Mutating a helical minibinder against human Mucin-6

The target is a portion of human Mucin-6 (MUC6), a gel-forming mucin of the stomach's protective mucus. The site spans several strands and neighboring loops, where nonpolar patches lie among charged side chains.

Target sequence: GHCSLEGGSFVTTFDARPYRFHGTCTYILLQSPQLPEDGALMAVYDKSGVSHSETSLVAVVYLSRQDKIVISQDEVVTNNGEAKWLPYKTRNITVFRQTSTHLQMATSFGLELVVQLRPIFQAYVTVGPQFRGQTRGLCGNFNGDTTDDFTTSMGIAEGTASLFVDSWRAGNCPAALERETDPCS

The binder has 98 residues and meets this site with its second and third helices.

Starting sequence: GSAEEIRKLVEDAKKELEEARRLFEEAKRLAEEGNLEEAARLLTESILELLEAIFELREAARLAGDERLLEELERLAEELLKLIIEVERLYVEIEREE

A model of the two together, with the target as the first chain:
Amino acid sequence: GHCSLEGGSFVTTFDARPYRFHGTCTYILLQSPQLPEDGALMAVYDKSGVSHSETSLVAVVYLSRQDKIVISQDEVVTNNGEAKWLPYKTRNITVFRQTSTHLQMATSFGLELVVQLRPIFQAYVTVGPQFRGQTRGLCGNFNGDTTDDFTTSMGIAEGTASLFVDSWRAGNCPAALERETDPCS
Amino acid sequence: GSAEEIRKLVEDAKKELEEARRLFEEAKRLAEEGNLEEAARLLTESILELLEAIFELREAARLAGDERLLEELERLAEELLKLIIEVERLYVEIEREE
Repeated sequence: GHCSLEGGSFVTTFDARPYRFHGTCTYILLQSPQLPEDGALMAVYDKSGVSHSETSLVAVVYLSRQDKIVISQDEVVTNNGEAKWLPYKTRNITVFRQTSTHLQMATSFGLELVVQLRPIFQAYVTVGPQFRGQTRGLCGNFNGDTTDDFTTSMGIAEGTASLFVDSWRAGNCPAALERETDPCS
Repeated sequence: GSAEEIRKLVEDAKKELEEARRLFEEAKRLAEEGNLEEAARLLTESILELLEAIFELREAARLAGDERLLEELERLAEELLKLIIEVERLYVEIEREE
């Protein structure tokens, strides 16, 4: 299964459902019982400096009980806050430079992440067949049906990307509904 | 209905493709002139235009109820992806010259 986070805040799910959102938070891309130590893959979005999109991807985070690997648009890779020289390896995870513009995180548990650093910071998530029907988050549920890829963290299938994306916020980021109450008319 | 929405998505994608090509050609000229920083900026803008176009073609493909139309939209999207690769290659070349 393939999920992509491309420039312009575009996302394509494991079931090939395309969508776009504008948000400035950390979002859960992928949770699954197939990820060891309560692992999750997350994406950080912030305000964009380009005219085509209000927000853009600025970092990808793999978080588990053992590791917090951050790959940021400034090309710094950290694990648990410590900057790492590449290639870098744990028991189950290897992070290395694939090309002058791409980094790869390979794992023993069927998750692969390729991060394009330049010209535009983008991310490509690949999961093995053992993940089929067992994923949650912005990358969808990987069940072969695009109609329920917008399933919220509460298990509700939504018809709009904004409500779906908002439900997958990590931490204390403001909800999209709070932004809708701003006096901008 | 759907047919009108698909037509609008394809029209928008074609406009974005034309702008992306213009930006790519201008970036090539600037790179030949040695203005590498501005060339790199225009290449980035060209890629963003192409991604907008690809998104619209993917949405049009999702709405297509006709297999012939779906094949045509997928062929167009693949053509845009090939152009992104060309633009990215020039970007990398410019970076190495810096």

At the start, helix 2 lays binder Ile47 against target Pro119 and Ile120, and binder Leu51 and Phe55 against target Phe10. Binder Glu52 and Glu95 form salt bridges with target Arg20 and Arg118, respectively. All structures here are predicted, and every verdict on binding is computed from them rather than measured.

The first design combines A40E, L70T and L81W, which together are expected to help. On helix 3, binder Leu81 has no stable partner, whereas the larger tryptophan rests against target Glu6. Binder positions 40 and 70 make no lasting target contact before or after. Trp81 is thus the likeliest contributor, although this design does not isolate it. Binder Leu51 loses its contact with target Glu6, and binder Arg58 with target Pro18. All three mutations enter the running best.

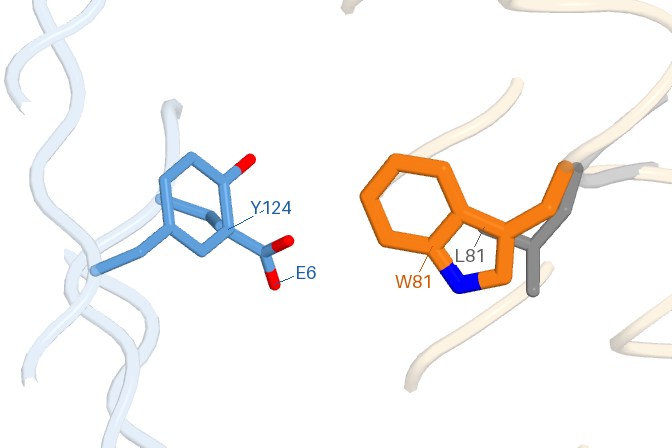
L81W beside target Glu6 and Tyr124, with the old side chain in gray, the new one in orange and target residues in blue. The close-ups each come from a single predicted structure, whose polar contacts are dashed; the discussion ignores those that don't recur across predictions.

Next come W81L and I84L, a pair expected to hurt. Restoring leucine at binder position 81 removes the packing on target Glu6, while neither side chain at position 84 settles against the target. The lost packing is the plausible cause, and neither mutation is kept.

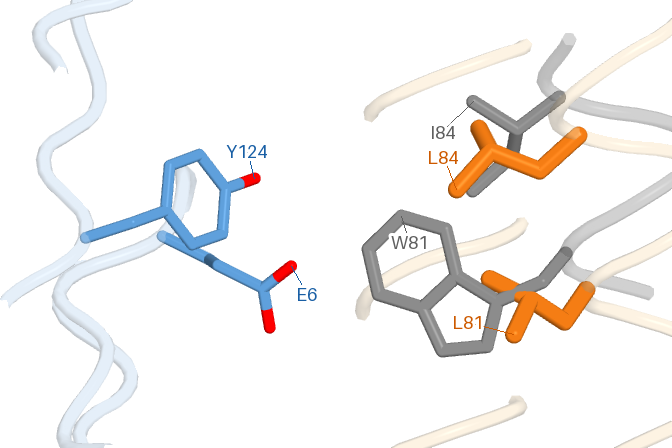
W81L and I84L with target Glu6 and Tyr124.

Pairing W81L with E95Y is also predicted to hurt. Binder position 81 again lets go of target Glu6. Farther along helix 3, Tyr95 touches and hydrogen bonds to target Arg118, but a neutral tyrosine cannot keep the glutamate's salt bridge. Either loss could matter, and the running best stands.

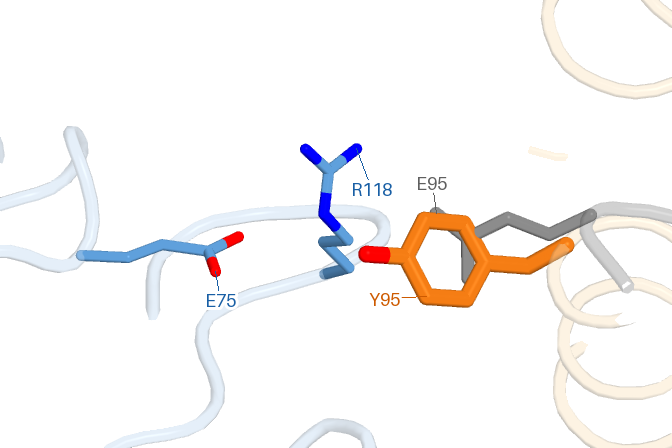
E95Y with target Glu75 and Arg118.

For F55W with W81L, the expectation is that binding suffers. Binder Phe55, on helix 2, covers target Phe10 and Pro18 in the running best. Tryptophan keeps these and also reaches Val11, Thr12 and Tyr19. That wider footprint apparently fails to offset the lost contact at binder position 81, though F55W is not tested alone. Both mutations are dropped.

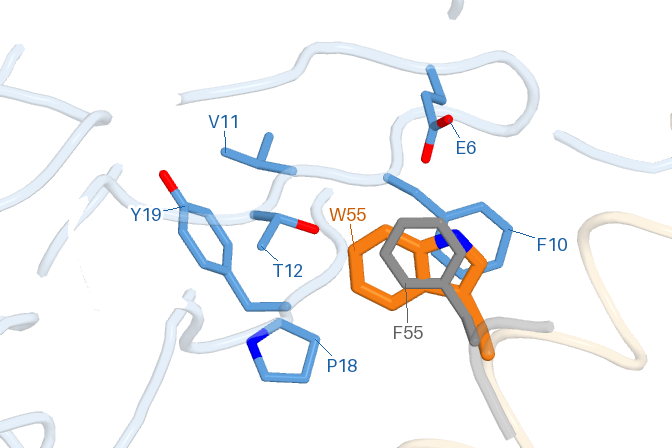
F55W among target Glu6, Phe10, Val11, Thr12, Pro18 and Tyr19.

The single mutation W81Y is expected to help. Like tryptophan, binder Tyr81 lies against target Glu6, but it also forms a hydrogen bond to it. A hydroxyl is a good donor for a carboxylate, which probably explains the gain. Binder Leu51 also regains its contact with target Glu6, and binder Arg58 hydrogen bonds to target Thr12. This becomes the running best.

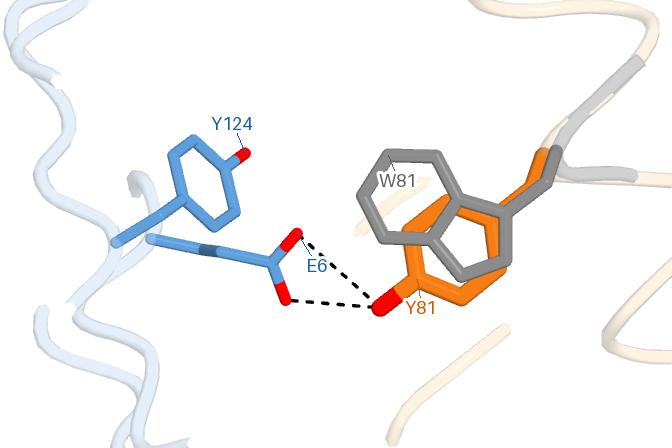
W81Y beside target Glu6 and Tyr124.

On its own, Y81L is predicted to hurt. Leucine supplies neither the packing nor the hydrogen bond to target Glu6, and the hydrogen bonds from binder Glu45 to target His52 and from binder Arg58 to target Thr12 disappear too. Tyr81 stays. This comparison matters because it shows a cost that must be allowed for whenever Y81L accompanies another mutation.

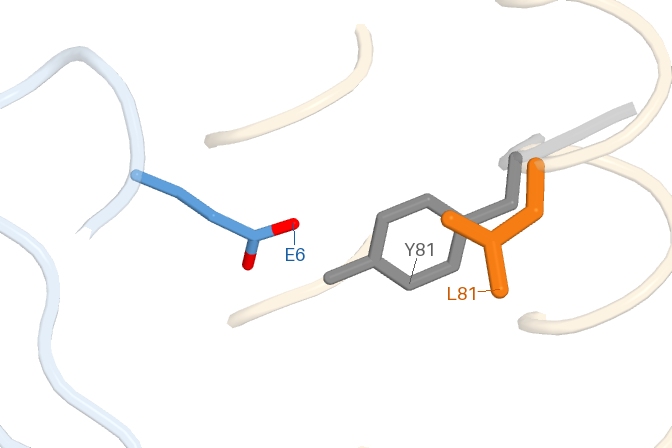
Y81L next to target Glu6.

With Y81R, predicted binding is about unchanged. Binder Arg81 replaces the tyrosine's packing and hydrogen bond with a salt bridge to target Glu6. Engaging this glutamate therefore seems to matter more than having an aromatic ring. The running best keeps tyrosine.

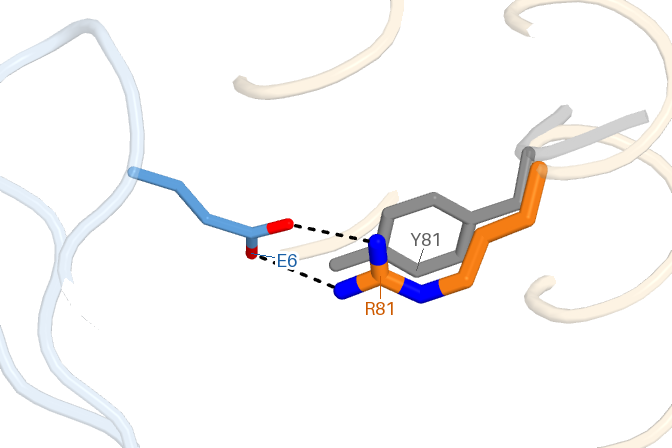
Y81R next to target Glu6.

Together, R58K and Y81L are expected to hurt a great deal. On helix 2, binder Lys58 retains the arginine's hydrogen bond to target Thr12 and its contact with Pro18, and even adds a salt bridge to Glu6. Binder Leu81 loses its hold on that glutamate, but the contacts do not explain why the drop is so much larger than with Y81L alone. The design is discarded.

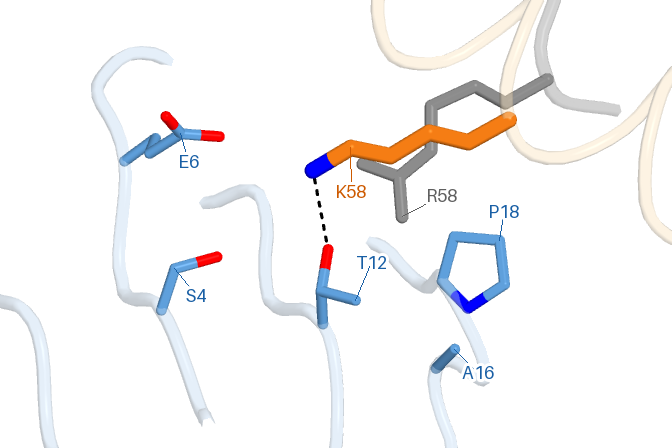
R58K with target Ser4, Glu6, Thr12, Ala16 and Pro18.

The next design, Y81L with E88F, is predicted to hurt. Binder Glu88, on helix 3, hydrogen bonds to target Gln116 and touches Pro119. Phenylalanine keeps the proline contact and reaches target Thr101, but cannot make the hydrogen bond. Because Y81L is costly by itself, the most one can say is that Phe88 does not rescue it. Neither is kept.

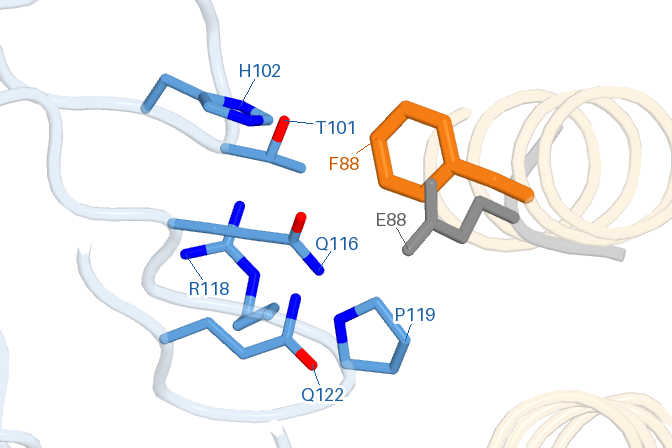
E88F among target Thr101, His102, Gln116, Arg118, Pro119 and Gln122.

Combining L51W, Y81L and E88M is expected to make little difference. On helix 2, binder Trp51 keeps the leucine's contacts with target Glu6 and Gly7, leaves Phe10 and hydrogen bonds to Gln122. Binder Met88 touches target Pro119 without bonding to Gln116. Something appears to compensate for losing Tyr81, but the effects of the other two mutations cannot be separated here. The running best is unchanged.

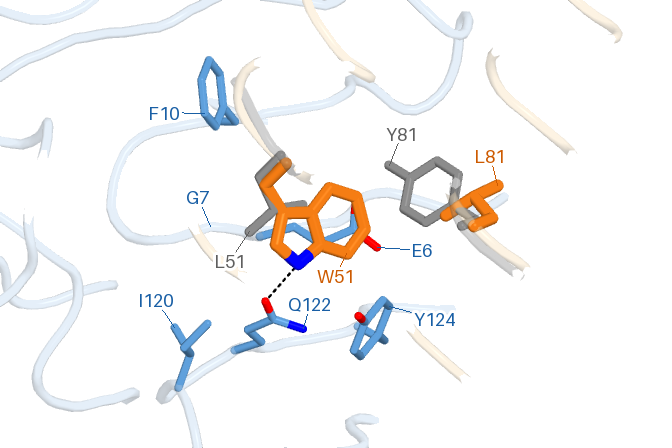
L51W and Y81L with target Glu6, Gly7, Phe10, Ile120, Gln122 and Tyr124.

S2K with L48Y is expected to help slightly. Binder position 2, on helix 1, has no lasting target contact in either form. On helix 2, Tyr48 meets the same target residues as leucine: Gly7, Val50, His52 and Ile120. A broad ring may cover this patch a little better, but the contacts show no clear reason, and neither mutation is tested alone. Both join the running best.

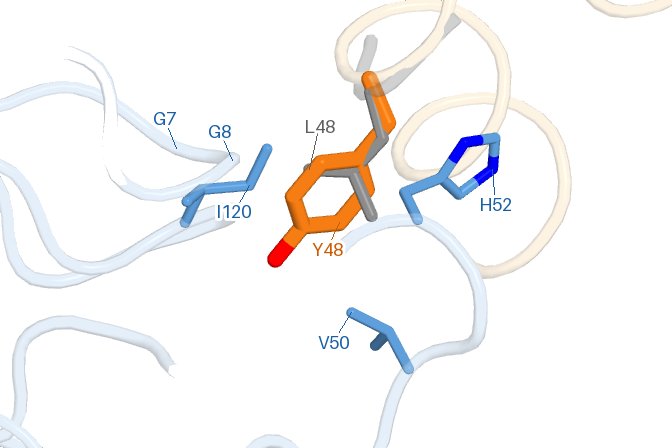
L48Y among target Gly7, Gly8, Val50, His52 and Ile120.

The prediction for L51W with R62Y is that they hurt. Binder Arg62, on helix 2, sits near the likewise positive target Arg17. Tyrosine removes that pairing, hydrogen bonds to Arg17 and also touches target Pro18 and Thr146. Binder Trp51 again trades target Phe10 for Gln122, while binder Thr44 leaves target Ile120. Attractive new contacts evidently need not improve the whole interface, and both mutations are set aside.

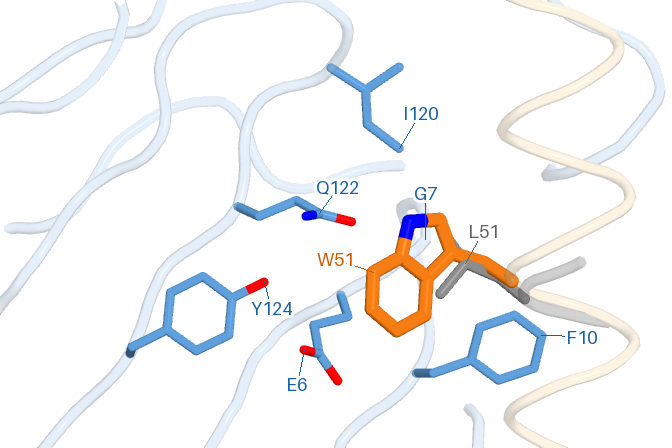
L51W with target Glu6, Gly7, Phe10, Ile120, Gln122 and Tyr124.

E45S leaves expected binding about the same. Binder Glu45, on helix 2, hydrogen bonds to target His52, which the shorter serine only grazes. That bond therefore seems to contribute little. Glu45 is retained.

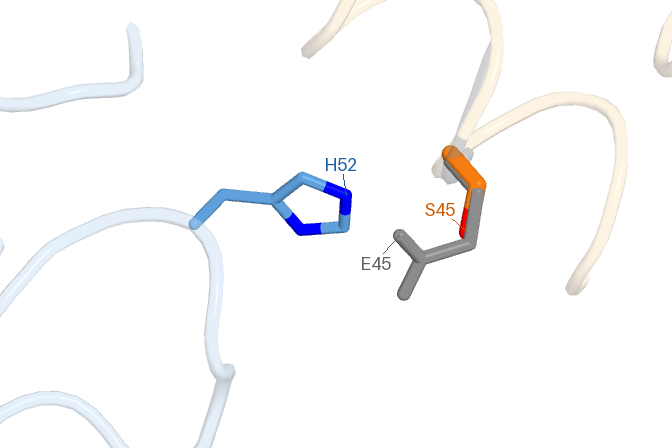
E45S beside target His52.

Taken alone, L51W is expected to hurt. Binder Trp51 keeps the leucine's contacts with target Glu6, Gly7 and Phe10 and adds a hydrogen bond to Gln122. However, binder Thr44 loses target Ile120, as in every Trp51 design, and binder Arg58 loses target Thr12 and Pro18. The bulky ring may shift how helix 2 sits, at a cost that could depend on its neighbors, given the neutral result alongside Leu81 and Met88. Leu51 stays.

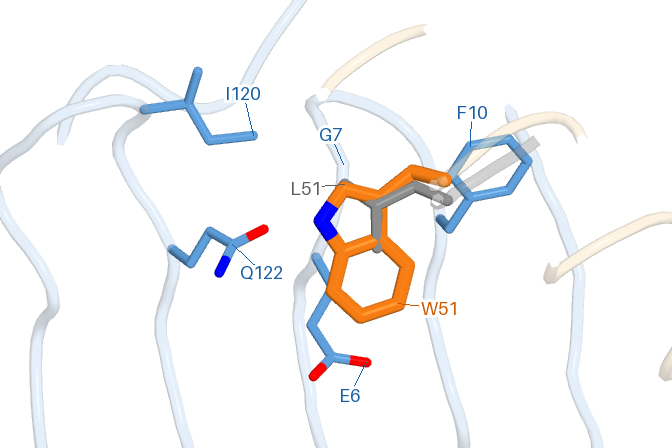
L51W with target Glu6, Gly7, Phe10, Ile120 and Gln122.

The best design overall carries S2K, A40E, L48Y, L70T and L81Y, and is predicted to bind far better than the start, with a confidently modelled interface.

Final sequence: GKAEEIRKLVEDAKKELEEARRLFEEAKRLAEEGNLEEAERLLTESIYELLEAIFELREAARLAGDERLTEELERLAEELYKLIIEVERLYVEIEREE

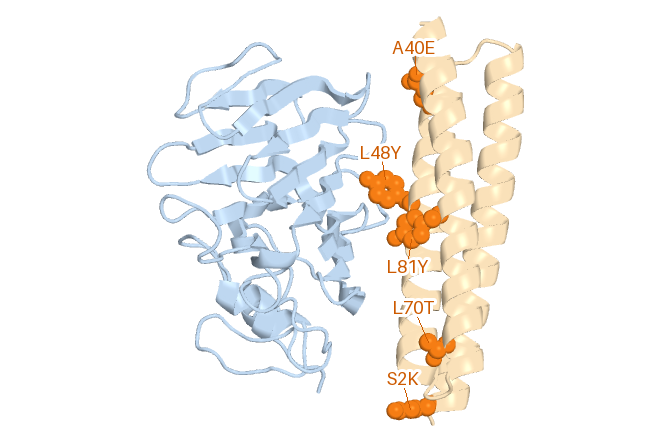
The final complex, with the target in pale blue, the binder in pale orange and side chains that differ from the start as orange spheres.

The predictions favor a binder whose position 81 engages target Glu6, with tyrosine or about equally with arginine. Tryptophan comes next, and leucine is best avoided. Along helix 2, the favored design places Ile47 and Tyr48 against the target's loops, and Leu51 and Phe55 against target Phe10. Around this largely nonpolar center, binder Glu52 and Glu95 pair with target Arg20 and Arg118, while binder Arg58 and Glu88 hydrogen bond to target Thr12 and Gln116, although none of these four is tested alone. The predictions discourage tryptophan at binder position 51 when Tyr81 is present, and especially lysine at 58 combined with leucine at 81.